# Mutating a minibinder against a polymerase beta nucleotidyltransferase domain

The target is a polymerase beta nucleotidyltransferase domain-containing protein from Bacillota.

Target sequence: MTKTEIENQIRQLLVKYNAEYALLFGSYARGEETENSDVDVVVFGGDGFKKYNIFAFAEDLRQLTGKDVDAFEICEIDKSTPFYDNVIKEGIKIA

Starting design: QSVNEVVTRKIESYKESQESDGSITLEELRQMLIETLEEMKKRAGFIRKMQIERMLDLIKEDPEEFKEFVNLMINR

All structures and outcomes here are computed, not measured.

The 76-residue binder engages through three helices. Helix 1 meets target E59 and R62, helix 3 runs from target F83 and F72 toward F55, and helix 4 covers target Y52, F55 and A56. Binder E65 pairs with target K51, and binder R76 with target E59 and D60. Each step mutates the reference, the best design so far.

## 1. E65Q/L72Q

Relative to the starting design, E65Q/L72Q is predicted to bind worse. In helix 4, Q65 trades the salt bridge to target K51 for packing on target Y52, while Q72 adds a hydrogen bond to target N53. Binder E61 takes over the bridge, so the contacts offer no clear explanation.

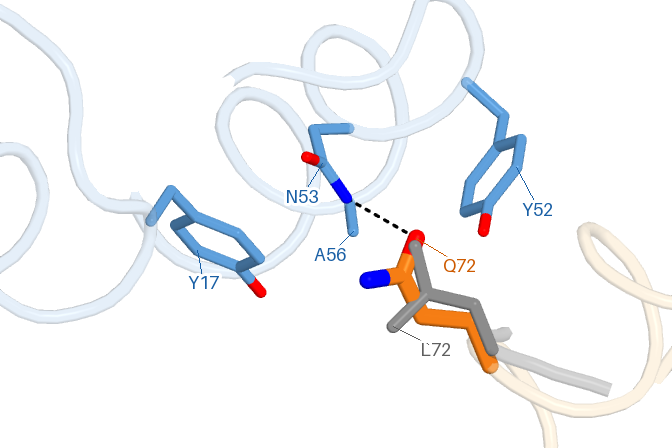
L72Q beside target Y52, N53 and A56, with the old side chain gray, the new one orange and target residues blue. Each close-up shows one of several predicted models, with close polar atoms joined by dashes; a bond that most other predictions lack is treated as absent in the text.

## 2. F69Y

With F69Y installed, the binder is predicted to be superior, and it becomes the reference. Either ring packs on target Y52 and F55, so local contacts do not explain the gain. Elsewhere, binder R76 loses its bridge to target E59, while binder N4 and T8 gain hydrogen bonds to the target's V69 backbone and E59.

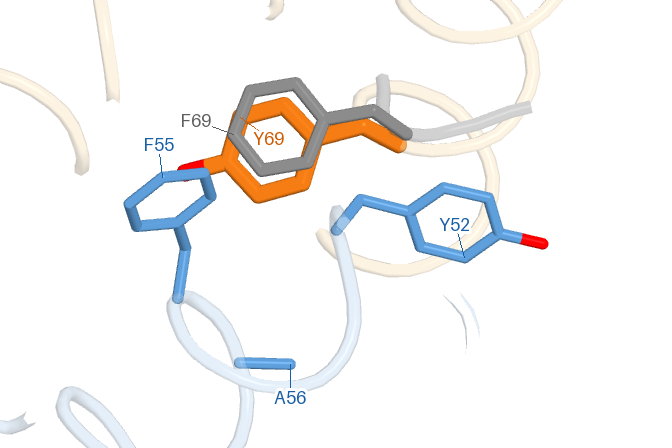
F69Y beside target Y52, F55 and A56.

## 3. R48N/M50Q

R48N/M50Q is a predicted loss for binding. In helix 3, M50 lies against target F72 and F83, whereas Q50 only grazes F72. An amide plausibly suits this aromatic patch less well, though N48, brushing target D70, may also matter.

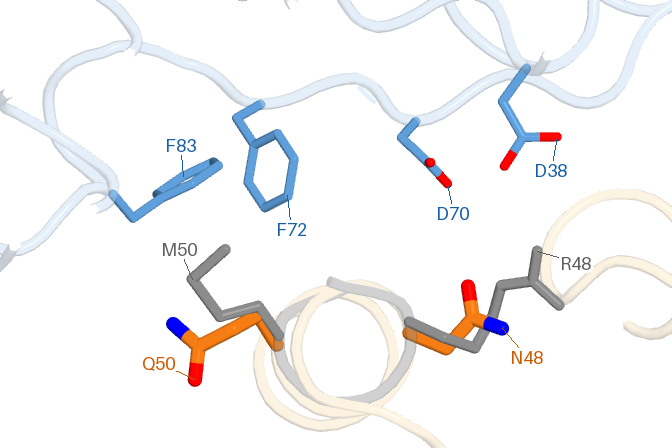
R48N/M50Q near target D38, D70, F72 and F83.

## 4. I47F/I74V

Under I47F/I74V, predicted binding is worse. F47 keeps target F72 and F83 but loses isoleucine's contact with target D70, perhaps because a flat ring fits less well. Binder position 74 has no lasting target contact either way.

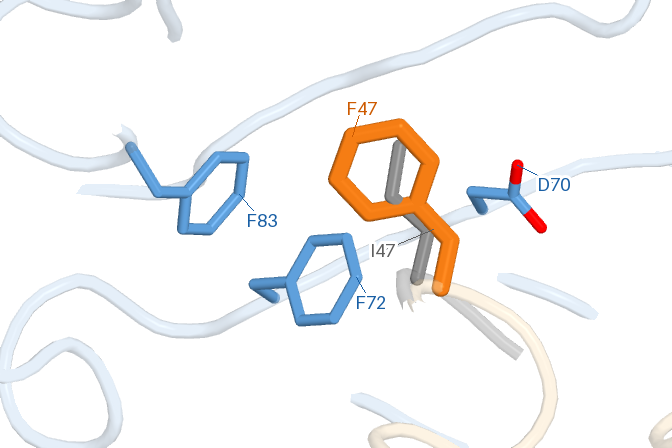
I47F beside target D70, F72 and F83.

## 5. L58F/E65L/L72E

Relative to the reference, L58F/E65L/L72E is predicted to bind better, and it is carried forward. F58 adds target K51 to leucine's contacts with target Y52 and F55. L65 packs on target K51 and Y52, which the glutamate only skims in the outgoing reference, and E72 trades packing for a hydrogen bond to that tyrosine. Binder R48 also gains a bridge to target D70. Fuller enclosure of target Y52 may explain the gain, but no mutation is isolated.

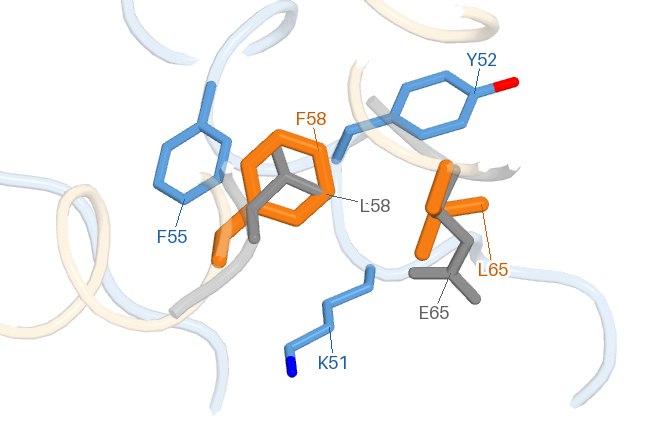
L58F/E65L around target K51, Y52 and F55.

## 6. F46Y/M50F/Y69P

With F46Y/M50F/Y69P installed, the binder is expected to be far inferior. The pose shifts: Y46 and F50 leave target F83 for the region around target D78, and P69 loses target F55. Proline may also distort helix 4.

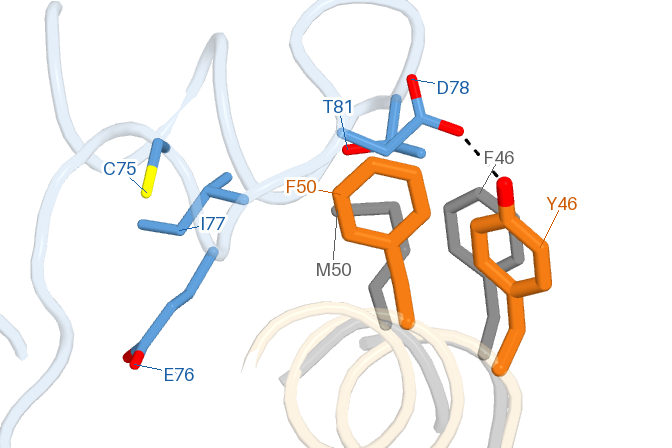
F46Y/M50F near target E76, I77, D78 and T81, with the old binder laid onto the new pose.

## 7. I47K/R76M

I47K/R76M is a large predicted loss. K47 forms salt bridges with target D40 and D70, but binder R48 loses its own to target D38 and D70, suggesting competition for the acidic patch. At the C terminus, M76 gives up arginine's hydrogen bond to target Y17 and bridge to target D60.

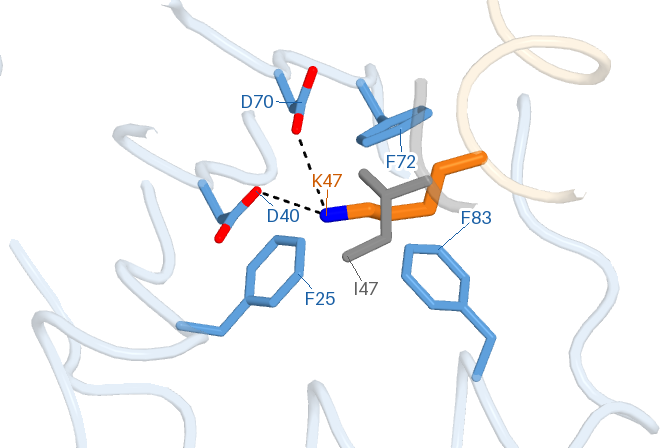
I47K among target D40, D70, F72 and F83.

## 8. S2A/F58H/L65A

Under S2A/F58H/L65A, predicted binding is much worse. A2 still touches target D68, and H58 keeps the ring's contacts while adding hydrogen bonds to target Y52 and E76. However, A65 no longer reaches target K51, and binder E68 leaves target Y52. The new polar bonds apparently cannot replace hydrophobic coverage.

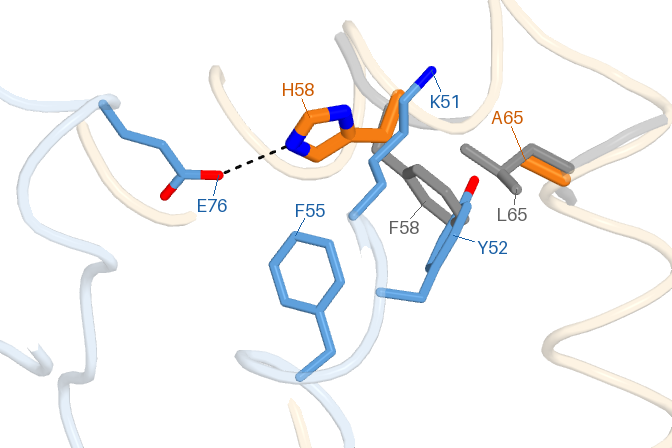
F58H/L65A near target K51, Y52, F55 and E76.

## 9. S2L/Y69A

Relative to the reference, S2L/Y69A is expected to bind far worse. Near the N terminus, L2 loses serine's contact with target D68. A69 retains target Y52 but not F55, as proline did, suggesting that this position needs bulk to span both rings.

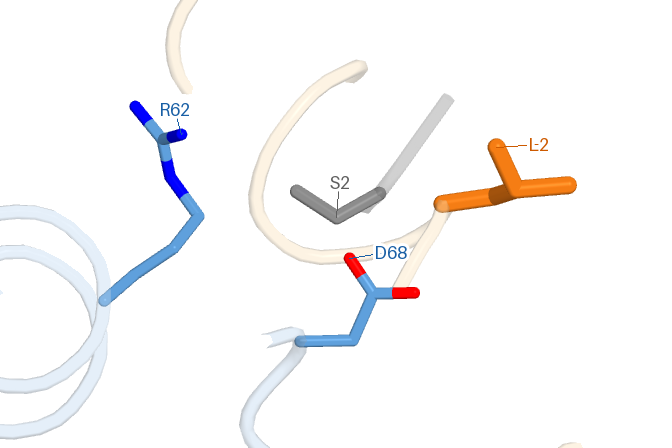
S2L near target R62 and D68.

## 10. F46I/F58K

With F46I/F58K installed, the binder is predicted to be markedly inferior. I46 loses target F83. K58 gains a salt bridge to target E76 but abandons target K51 and Y52, and binder E68 and E72 lose their hydrogen bonds to that tyrosine. Both missing rings may contribute.

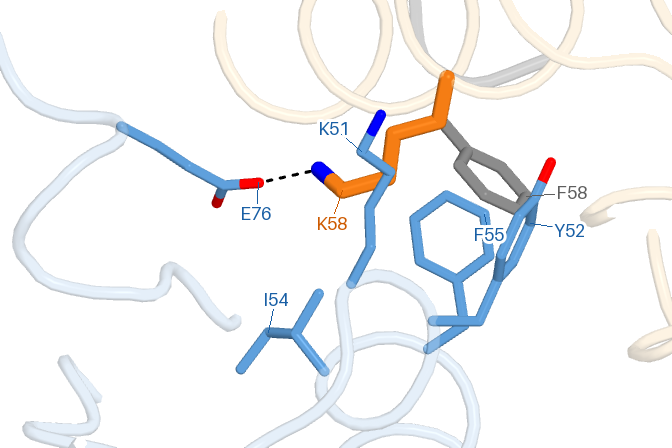
F58K near target K51, Y52, F55 and E76.

## 11. R48G

R48G is a predicted loss for binding. Glycine removes the salt bridges to target D38 and D70, with no contact changes elsewhere. This points to a useful positive charge, although glycine can also destabilize a helix.

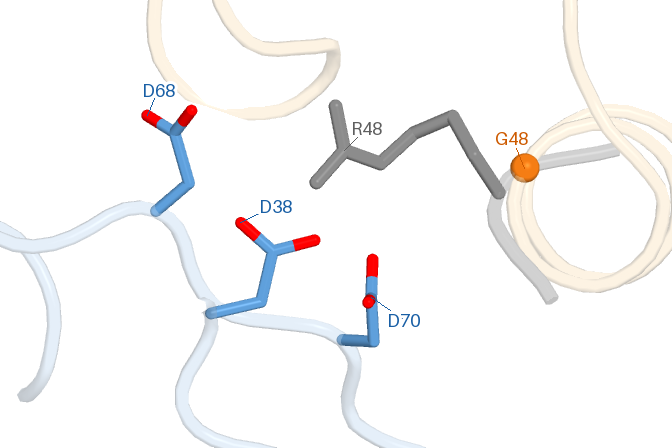
R48G opposite target D38, D68 and D70.

## 12. M55L

Under M55L, predicted binding is essentially unaffected, and the reference keeps methionine. Both side chains rest on target F55 from helix 3, so either medium-sized hydrophobic residue seems adequate.

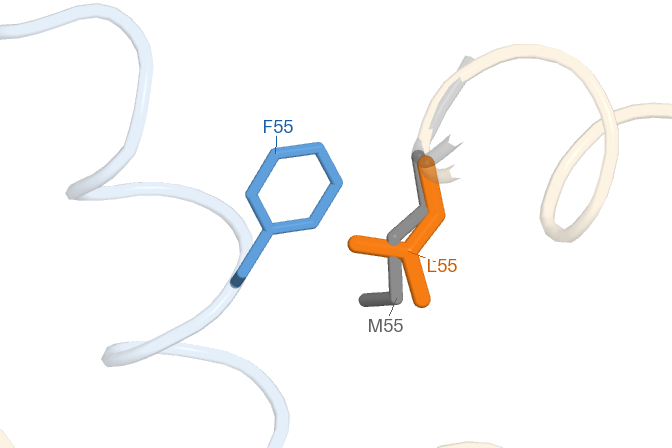
M55L beside target F55.

## 13. L65F/E68F/Y69F

Relative to the reference, L65F/E68F/Y69F is predicted to bind much worse. F65 loses target K51, F69 loses target Y52, and neither F68 nor binder E72 hydrogen-bonds to that tyrosine. Three phenylalanines may crowd this part of helix 4.

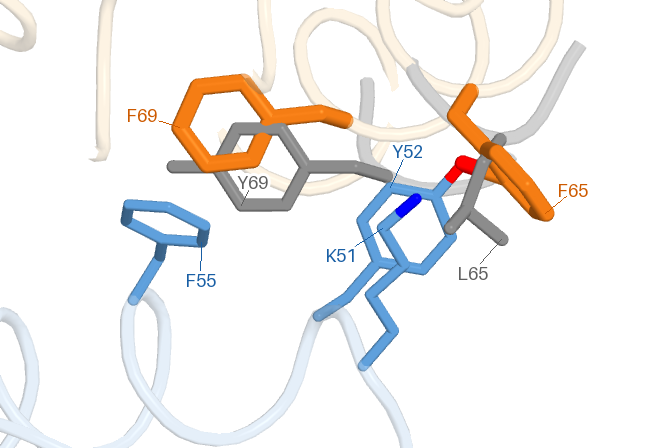
L65F/Y69F near target K51, Y52 and F55.

## 14. R48E/L65Y

With R48E/L65Y installed, the binder is expected to be far inferior. E48 forfeits the bridges to target D38 and D70 and would likely be repelled by those acids. Y65, like phenylalanine, touches target Y52 but misses K51.

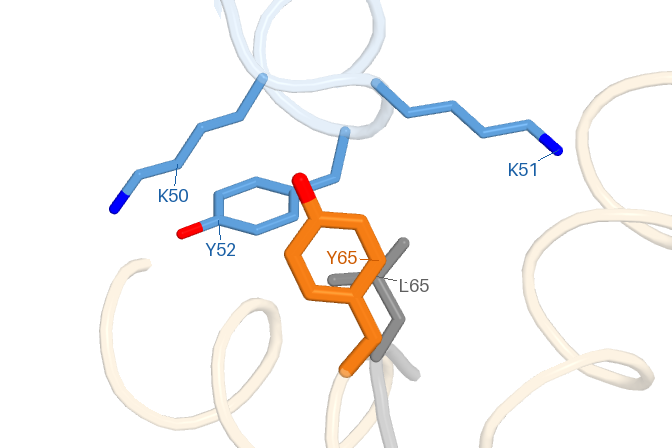
L65Y near target K50, K51 and Y52.

## 15. E68Y

E68Y is a predicted loss for binding. Y68 still packs on target Y52, but the hydrogen bonds from binder positions 68 and 72 disappear, as does binder L65's contact with target K51. The ring seems to disturb its neighbors.

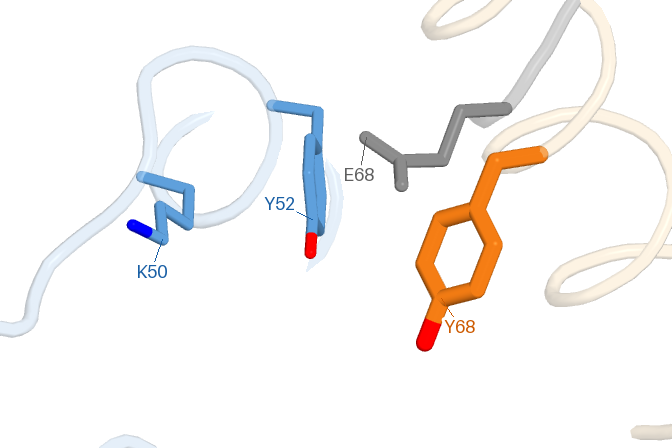
E68Y near target K50 and Y52.

## 16. R48K/Q51F

Under R48K/Q51F, predicted binding is better, and this becomes the reference. K48 keeps the bridge to target D38 and swaps target D70 for D68. Q51 touches target F72 and hydrogen-bonds to the target's V69 backbone, whereas F51 packs across target F55, A58, D70, A71 and F72. Binder I47 shifts from target F83 toward F25 and D40, and binder E68 loses its hydrogen bond to target Y52. Filling the space between helix and strand plausibly helps, though the two mutations are not tested separately.

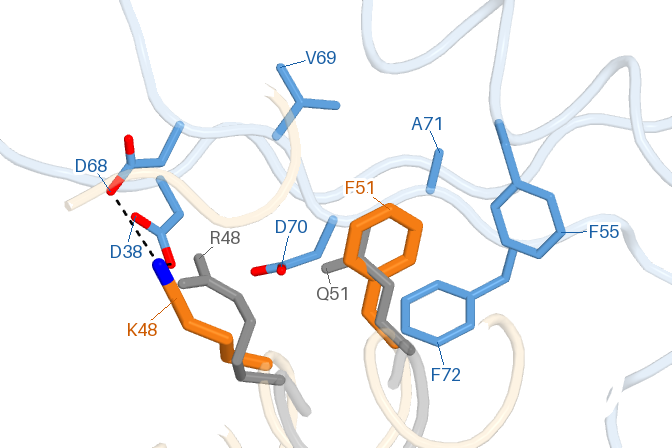
R48K/Q51F among target D38, F55, D68, D70, A71 and F72.

## The final design

The best design carries R48K/Q51F/L58F/E65L/F69Y/L72E. It is predicted to bind far better than the start, with a confidently modelled interface.

Final sequence: QSVNEVVTRKIESYKESQESDGSITLEELRQMLIETLEEMKKRAGFIKKMFIERMLDFIKEDPELFKEYVNEMINR

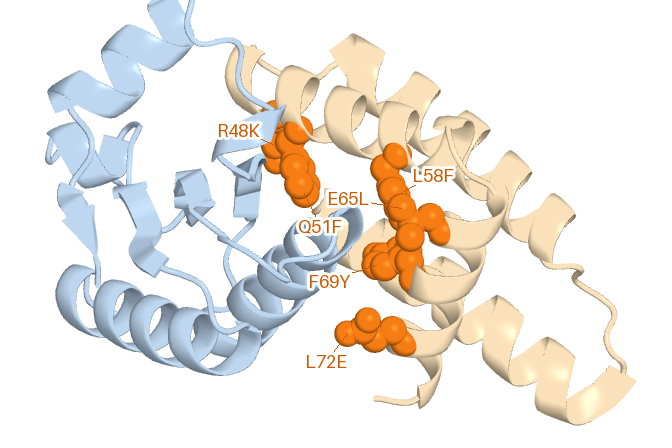
The final complex, with the target pale blue, the binder pale orange and side chains that differ from the start as orange spheres.

## What this target wants

The predictions favor hydrophobic coverage of two aromatic patches, though much of the evidence comes from combined mutations. Around target Y52 and F55, they favor binder F58 and Y69, leucine at 65, and methionine or leucine at 55. Binder E68 and E72 give target Y52 a polar rim. Around target F72 and F83, they favor binder F46, I47 and M50, with F51 linking the patches.

At the edges, the predictions favor arginine or lysine at binder position 48, facing target D38, D68 and D70. The best design also keeps binder R76 against target Y17 and D60.

They disfavor small residues or proline at binder position 69, rings at 65 and 68, and glycine or an acid at 48. Polar or charged replacements at 47, 50 and 58 appear only in designs predicted to bind worse, even when they add hydrogen bonds or salt bridges.